Side-chain substitutions in a minibinder against a DUF6892 protein

The target is a DUF6892 domain-containing protein from Motilimonas.

Target sequence: MPTIELDKKLKYLVIEALSAKSAMQPQLNAIALKQYHREYHQDNSRYDYYDLIPEIAQQYDQVTIADDLYSKVRSLSAECCEVHFNMMPAWDGEGDDFSPESLLGLELLTQLETIEFVAFDNVHDQTPLLVLPNLKRISEHSGLQPKIIAALRAKGVKVS

Starting minibinder, 64 residues: KKRLDRLVNDTEKVISDKNSSKRILKKYLKKLENWLEYDPSDDEEDKEILKSLMDKLKKAIAKN

Predicted structure:
């Protein structure tokens, strides 16, 4: 098992990308959603409308990703991430609640081809994008540094 | 039912807004699906409102 821990918000995107894999299903099916969402959907809920539900986030934080699954990730997307909605039912994508803060560990995704709807505004070191051997496209993004865009395009990555 | 009313109102606004992207419409569809799945209420009128909005969202998504 790798000892490198992904950025928490990057990990959520990886979990989403792997969510249909049978190897992930036991852990994901064990996440207790119902009791917290039933509370959230009441007017007298202890959660505010835009709250992240911490009890659900804690369970996602405990999910482990087997080493051999990283190479099965071909796409990362924050378009309609179920993991995000499970943690924050009012999530609308307008803030940076799920924007990665680091790309450390991204290089484990050796088969990653596309990244879409990801904001990089909070990532200081964007150079892990440059070492992805199979990256072909980044679309619907924000916050990529001009030097990173130029380097990606020089490698033949479509950046739009 | 302030939370439901807020969700319904916001959903109607994104459906009527000509500038709404397929992406935002899909996000609201997910919100309604979650509400319907986890709603502790037995209120059938509320369920019919949500299902009606979900149909409208699906049609709006299909139009692009």
């Amino acid at each position: 098992m790798p000892t490198i821990e992904l950025d928490k918000k990057l990990k959520y995107l990886v979990i989403e990308a792997l969510s249909a894999k049978s190897a992930m299903q036991p852990q994901l099916n064990a996440i207790a959603l119902k009791q917290y969402h039933r509370e959230y959907h009441q007017d007298n809920s202890r959660y505010d409308y835009y709250d992240l539900i911490p009890e659900i986030a804690q369970q996602y934080d405990q999910v482990t990703i087997a080493d051999d699954l990283y190479s099965k990730v071909r796409s990362l997307s924050a378009e309609c991430c179920e993991v995000h909605f499970n943690m924050m039912p009012a999530w609308d994508g307008e803030g940076d609640d799920f924007s990665p803060e680091s790309l450390l560990g991204l290089e484990l995704l050796t088969q990653l081809e596309t990244i879409e709807f990801v904001a990089f505004d909070n990532v200081h070191d964007q150079t892990p994008l440059l070492v992805l051997p199979n990256l072909k496209r980044i679309s619907e993004h924000s916050g990529l540094q001009p030097k990173i865009i130029a380097a990606l395009r020089a490698k033949g990555v479509k950046v739009s | 039912k302030k939370r439901l009313d807020r969700l319904v109102n916001d959903t109607e606004k994104v459906i009527s807004d000509k500038n709404s992207s397929k992406r935002i419409l899909k996000k609201y569809l997910k919100k309604l699906e979650n509400w319907l799945e986890y709603d502790p209420s037995d209120d059938e009128e509320d369920k019919e409102i949500l299902k009606s909005l979900m149909d409208k969202l699906k049609k709006a998504i299909a139009k692009n």

All structures and outcomes here are computed predictions of the interface, and none has been checked by experiment.

The first variant, R3→Y, ranks lower than the starting design, which remains the reference, the best design so far and the one each variant is built on. In the binder's first helix, R3 hydrogen-bonds to the backbone of target Y40 and Y47 and rests against target Y49. With tyrosine, the binder cannot be placed reliably. A rigid, neutral ring is probably a poor substitute for a flexible, positive side chain that reaches several backbone carbonyls.

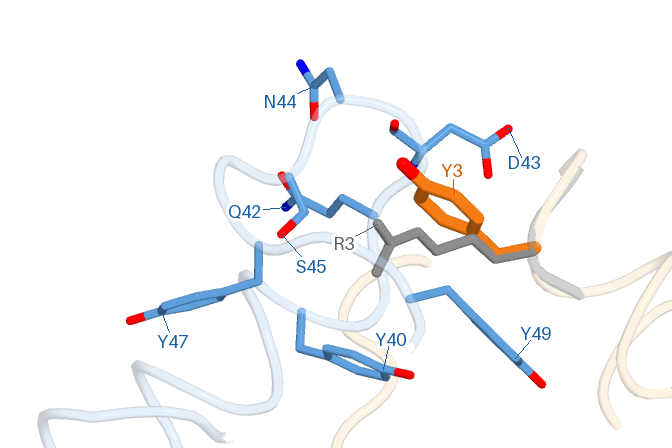
R3→Y is laid onto the earlier design's pose, with the old side chain gray, the new one orange and target residues, including Y40, Y47 and Y49, blue. Throughout, dashed lines are the polar contacts of just the one model drawn; the text follows the consensus of the predictions, so the two can differ.

Y38→L, in the second helix, leaves predicted binding about unchanged. The tyrosine lies against target K34, H37 and H41, whereas leucine reaches only H37. Elsewhere, two packing contacts lapse and binder D10 gains a hydrogen bond to target Y50, so gains and losses may offset. The reference keeps Y38.

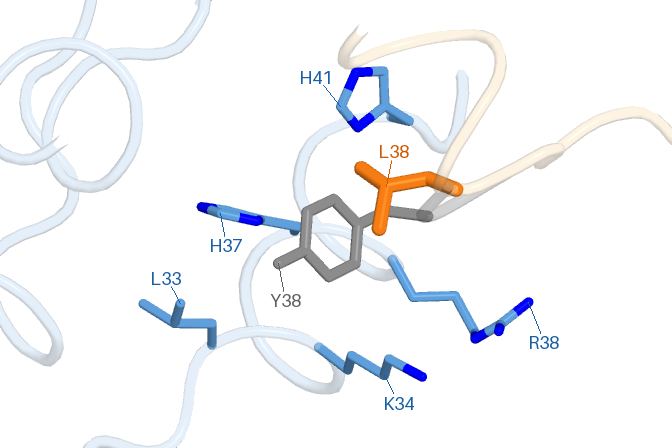
Y38→L is shown beside target K34, H37 and H41.

The pair L7→E and I24→F ranks level with the reference and is not kept. In the first helix, L7 only grazes target Y49, while glutamate packs and hydrogen-bonds there. In the second helix, position 24 stays at the fringe of target D92 with either side chain. An added hydrogen bond need not improve a design.

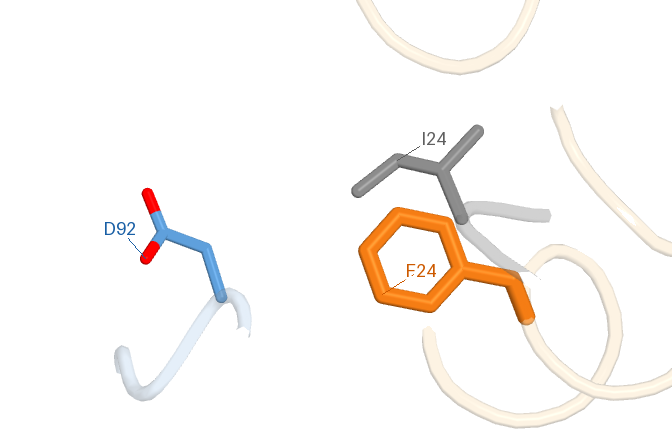
I24→F is shown near target D92.

Together, L7→I, K30→L and K31→Q underperform in silico and are dropped. In the reference's second helix, K30 forms a salt bridge with target E82, K31 hydrogen-bonds to the backbone of target A90, and both lean on target F85. Leucine cannot make that salt bridge, a plausible cost, but the variant yields no dependable complex and its three substitutions cannot be separated.

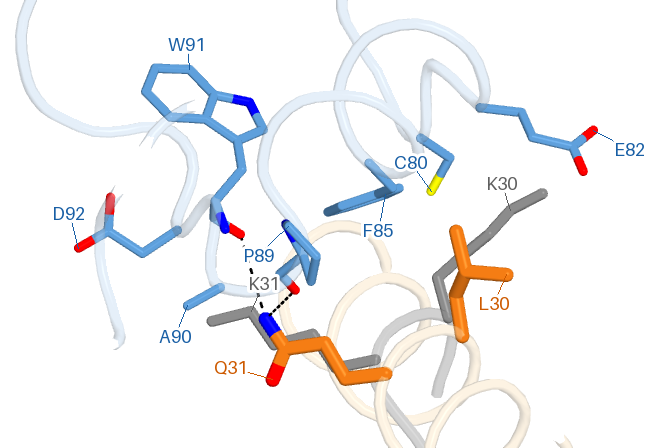
K31→Q and K30→L are shown with target E82, F85 and A90.

R23→Y is predicted to strengthen binding greatly, and this variant becomes the reference. Both side chains at this second-helix position lie against target E79 and F117, so the contacts alone do not explain so large a gain. The ring may fit better in this setting or help seat the helix, since binder K27 now touches target G93 and binder K31 touches target D92.

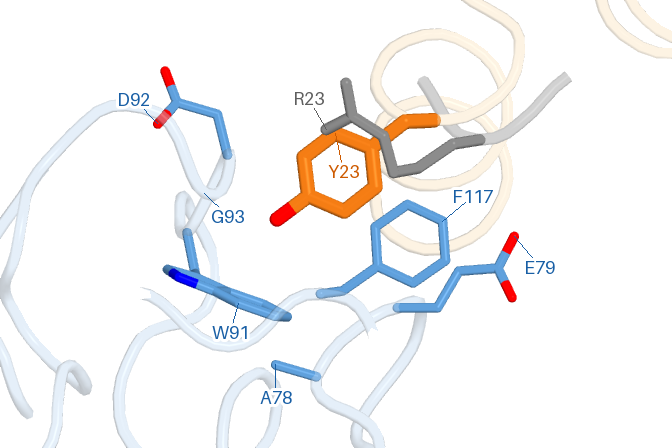
R23→Y is shown with target E79, G93 and F117.

Made alone, K31→Q ranks higher and is carried forward. Glutamine keeps the lysine's hydrogen bond to the backbone of target A90 and adds one to the backbone of target W91, while giving up contact with target D92. An amide can both donate and accept hydrogen bonds, which may suit this loop. The result suggests that Q31 is not what holds back the earlier triple variant.

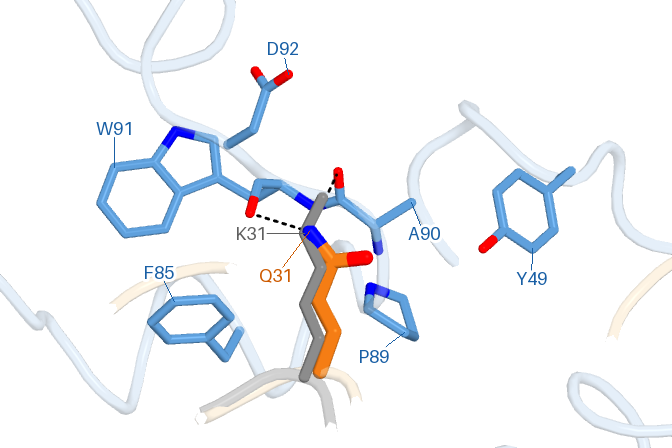
K31→Q is shown beside target A90, W91 and D92.

The combination K2→Y, Q31→R and Y38→N is strongly disfavored by the calculation, so the reference stands. No trustworthy arrangement of the complex emerges. K2 bonds to target D43 through its own backbone, which tyrosine could also do. Likelier costs are replacing the amide at 31 and removing the ring that covers target K34, H37, R38 and H41, though neither is tested alone here.

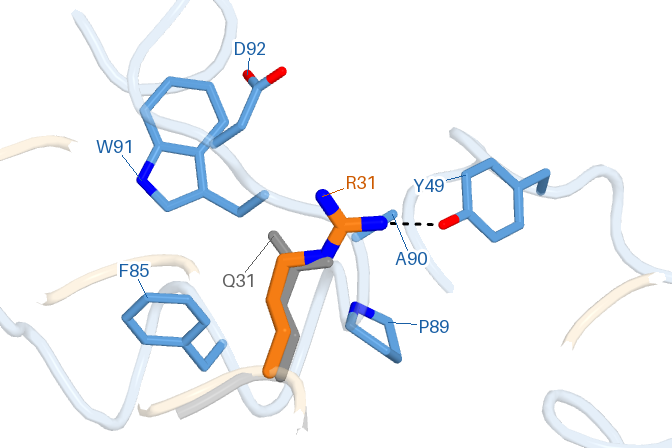
Q31→R is shown with target F85, A90 and W91.

With R3→K and K27→Q, predicted binding is improved, and both enter the reference. K3 preserves the arginine's hydrogen bonds to the backbone of target Y40, Q42 and Y47, adds one to target S45 and touches target D48. Its compact ammonium group seems well matched to this loop. In the second helix, Q27 exchanges the lysine's bonds to the backbone of target A78 and E79 for one to the backbone of target C80, still resting on target F85 and D92. Either substitution, or both, could supply the gain.

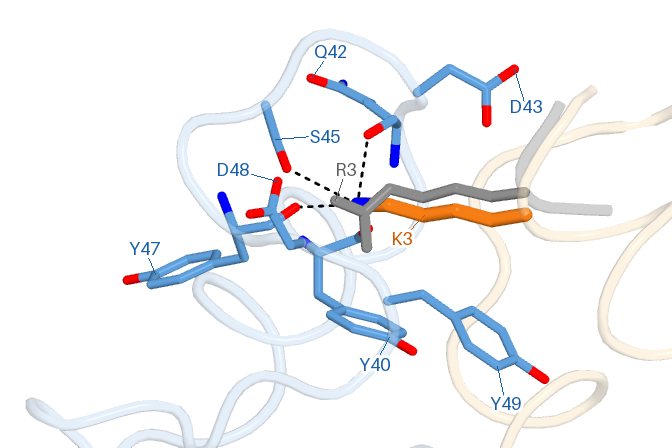
R3→K is shown among target Y40, Q42, S45 and Y47.

A variant carrying R6→I, I24→K and Y38→F outperforms the reference in silico and replaces it. In the first helix, I6 lies against both target Y49 and Y50, where arginine meets only Y49. K24 turns a simple contact with target E94 into a salt bridge. F38 keeps target K34 and H37 and also reaches target L33. Each change is chemically sensible, pairing nonpolar surfaces or opposite charges, but none can be credited individually.

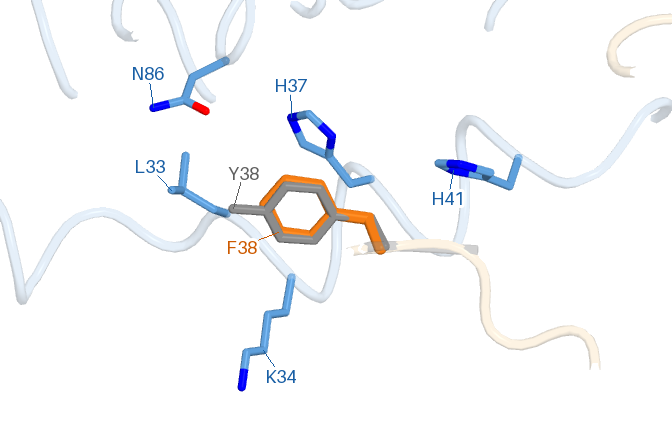
Y38→F is shown against target L33, K34 and H37.

Y28→F, in the second helix, makes no appreciable difference to the ranking. Removing the hydroxyl removes a hydrogen bond to target D92, while the ring stays against that residue. The bond apparently contributes little, perhaps because water is an equally good partner. Y28 is retained.

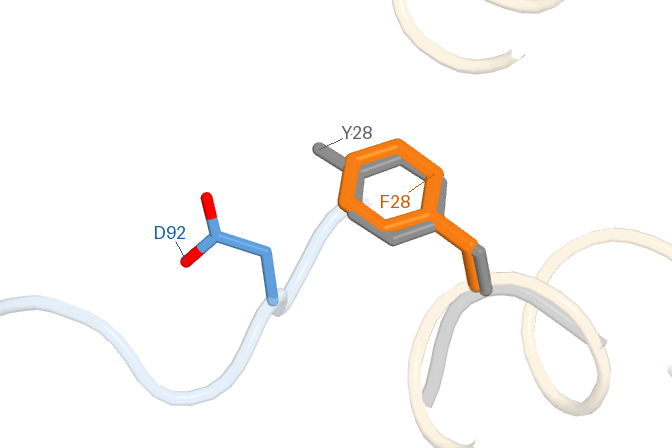
Y28→F is shown next to target D92.

After K2→Y, I6→V and F38→R, predicted binding is essentially unchanged, and none is adopted. Y2 keeps the backbone bond to target D43 and adds a hydrogen bond to the backbone of target Y49. V6 touches the same two tyrosines as isoleucine. Binder R38 leaves target L33 and K34 but hydrogen-bonds to target H37, N86 and the backbone of F85. These polar contacts may simply compensate for lost packing.

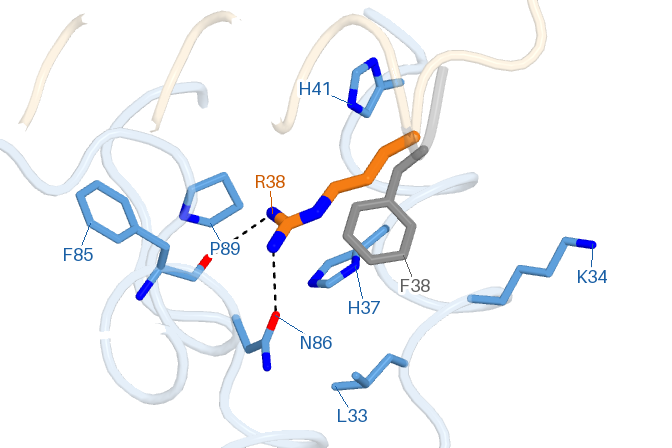
F38→R is shown with target H37, H41, F85 and N86.

The variant with K26→L, Y28→R and W35→Y, all in the second helix, ranks far lower and is discarded. L26 still touches target E79 but loses the lysine's salt bridge. R28 forms a salt bridge with target D92 and a hydrogen bond to target Y50, and Y35 sits on target H41 as tryptophan does. Binder Y23, Q31 and F38 each lose a packing contact, suggesting a shifted helix that the new bonds cannot make up for. The responsibility may be shared.

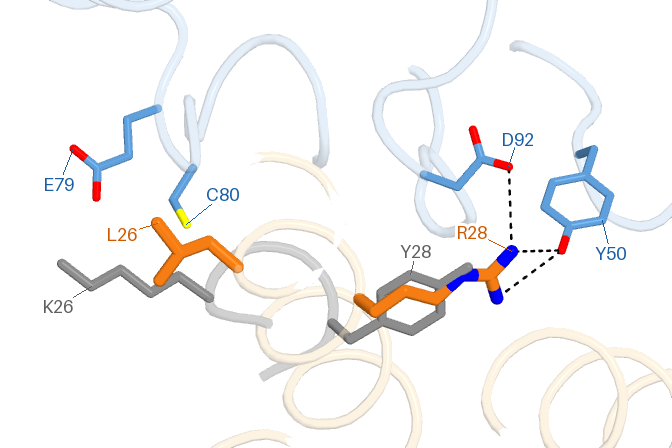
Y28→R and K26→L are shown with target Y50, E79 and D92.

On its own, K26→E is predicted to weaken binding, so K26 stays. The salt bridge with target E79 gives way to two negative charges close together. Lost attraction and added repulsion are the likely reasons, consistent with a preference for positive charge here and with the preceding leucine variant.

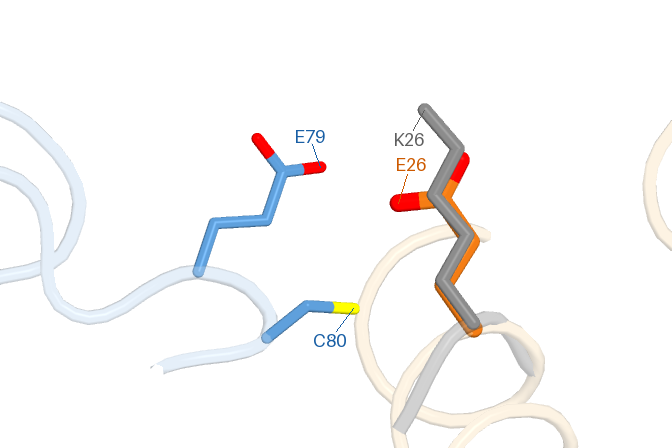
K26→E is shown beside target E79 and C80.

The calculation disfavors the set K2→Y, I6→W and K30→I, which is not carried forward. Y2 adds packing against target D43, and W6 keeps target Y49 and Y50 while hydrogen-bonding to the latter. I30 touches target C80 and F85 but gives up the salt bridge with target E82. Both variants with a nonpolar residue at 30 rank lower, which points to a role for the lysine, although each includes other substitutions.

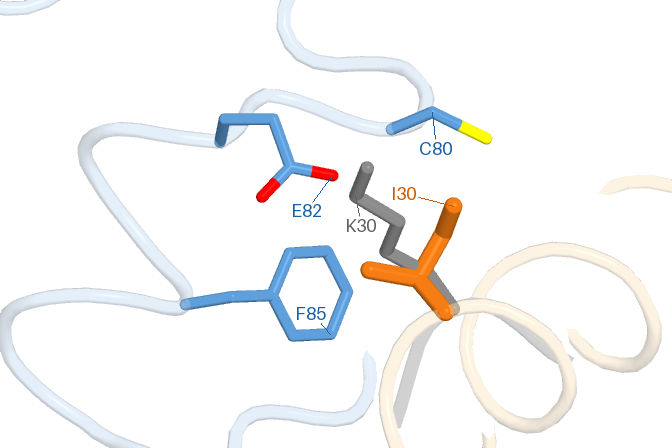
K30→I is shown with target C80, E82 and F85.

Y23→R with Q27→H performs about as well as the reference in silico and is not kept. R23 hydrogen-bonds to the backbone of target A78 and G93. H27 keeps the bond to the backbone of target C80 and spreads onto target E79 and G93. Meanwhile, binder K26 loses its salt bridge and binder Y28 its hydrogen bond. Given the earlier large gain from Y23, the preference at 23 appears to depend on its neighbors, with the histidine ring perhaps replacing some of the tyrosine's packing.

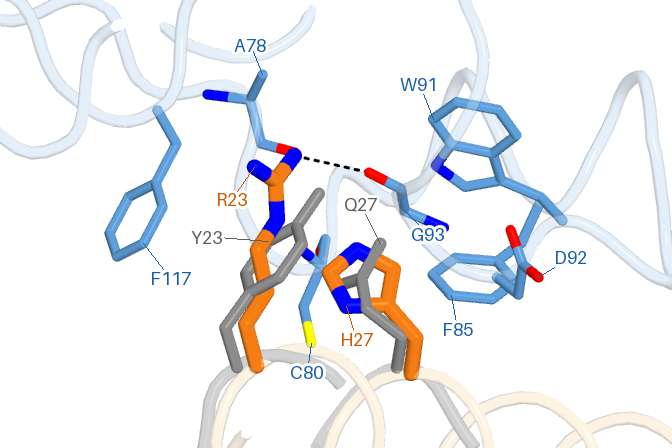
Q27→H and Y23→R are shown with target A78, C80, G93 and F117.

F38→I ranks about the same as the reference, which keeps F38. Isoleucine touches target H37 and H41 rather than L33, K34 and H37. Binder K3 and I6 each lose a contact, and binder K30 loses its salt bridge with target E82, so that bridge alone does not seem decisive.

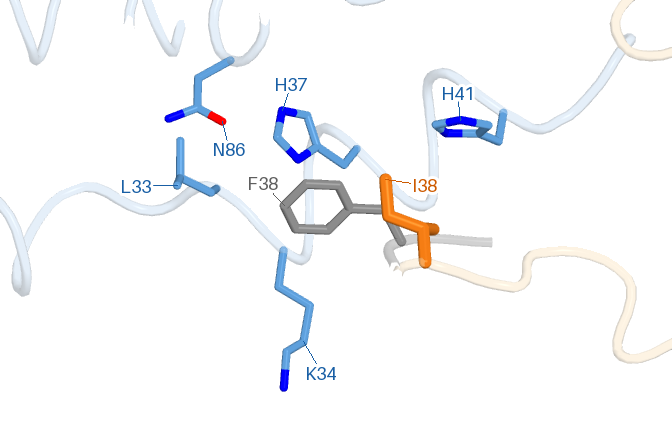
F38→I is shown near target L33, K34, H37 and H41.

The best design overall is the reference established by R6→I, I24→K and Y38→F, which also carries R3→K, R23→Y, K27→Q and K31→Q. It ranks far higher than the starting design, and its interface is predicted with confidence.

Final sequence: KKKLDILVNDTEKVISDKNSSKYKLKQYLKQLENWLEFDPSDDEEDKEILKSLMDKLKKAIAKN

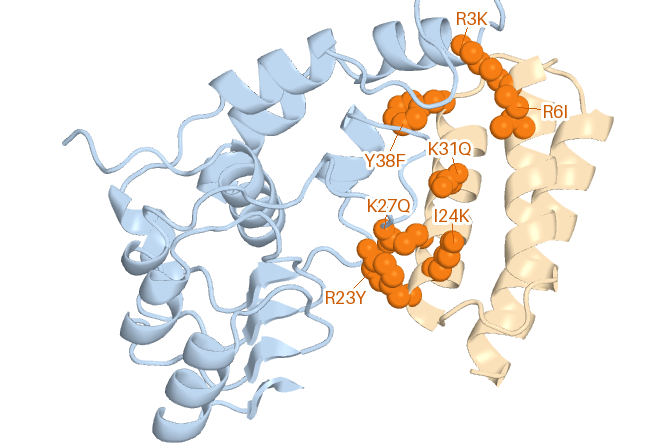
The whole final complex is shown with the target pale blue, the binder pale orange and the side chains that differ from the start as orange spheres.

On the binder's first helix, the predictions favor a flexible, positive side chain at 3, lysine in the best design, that hydrogen-bonds to the backbone of target Y40, Q42 and Y47. The backbone of binder positions 1 to 3 engages target D43, and a branched nonpolar residue at 6 fits against target Y49 and Y50.

On the second helix, the clearest support is for tyrosine at 23, against target E79 and F117, and glutamine at 31, bonded to the backbone of target A90 and W91. Lysines at 24, 26 and 30 meet target E94, E79 and E82, respectively, though only 26 is tested alone. Glutamine at 27 reaches the backbone of target C80, and tryptophan at 35 covers target H41. Position 28 accepts tyrosine or phenylalanine, and 38 tolerates several sizable side chains that reach target H37.

The predictions argue against tyrosine at 3 and negative charge at 26. Less certainly, because the evidence comes from combined substitutions, they discourage nonpolar residues at 26 or 30, arginine at 28 or 31, tyrosine at 35 and asparagine at 38.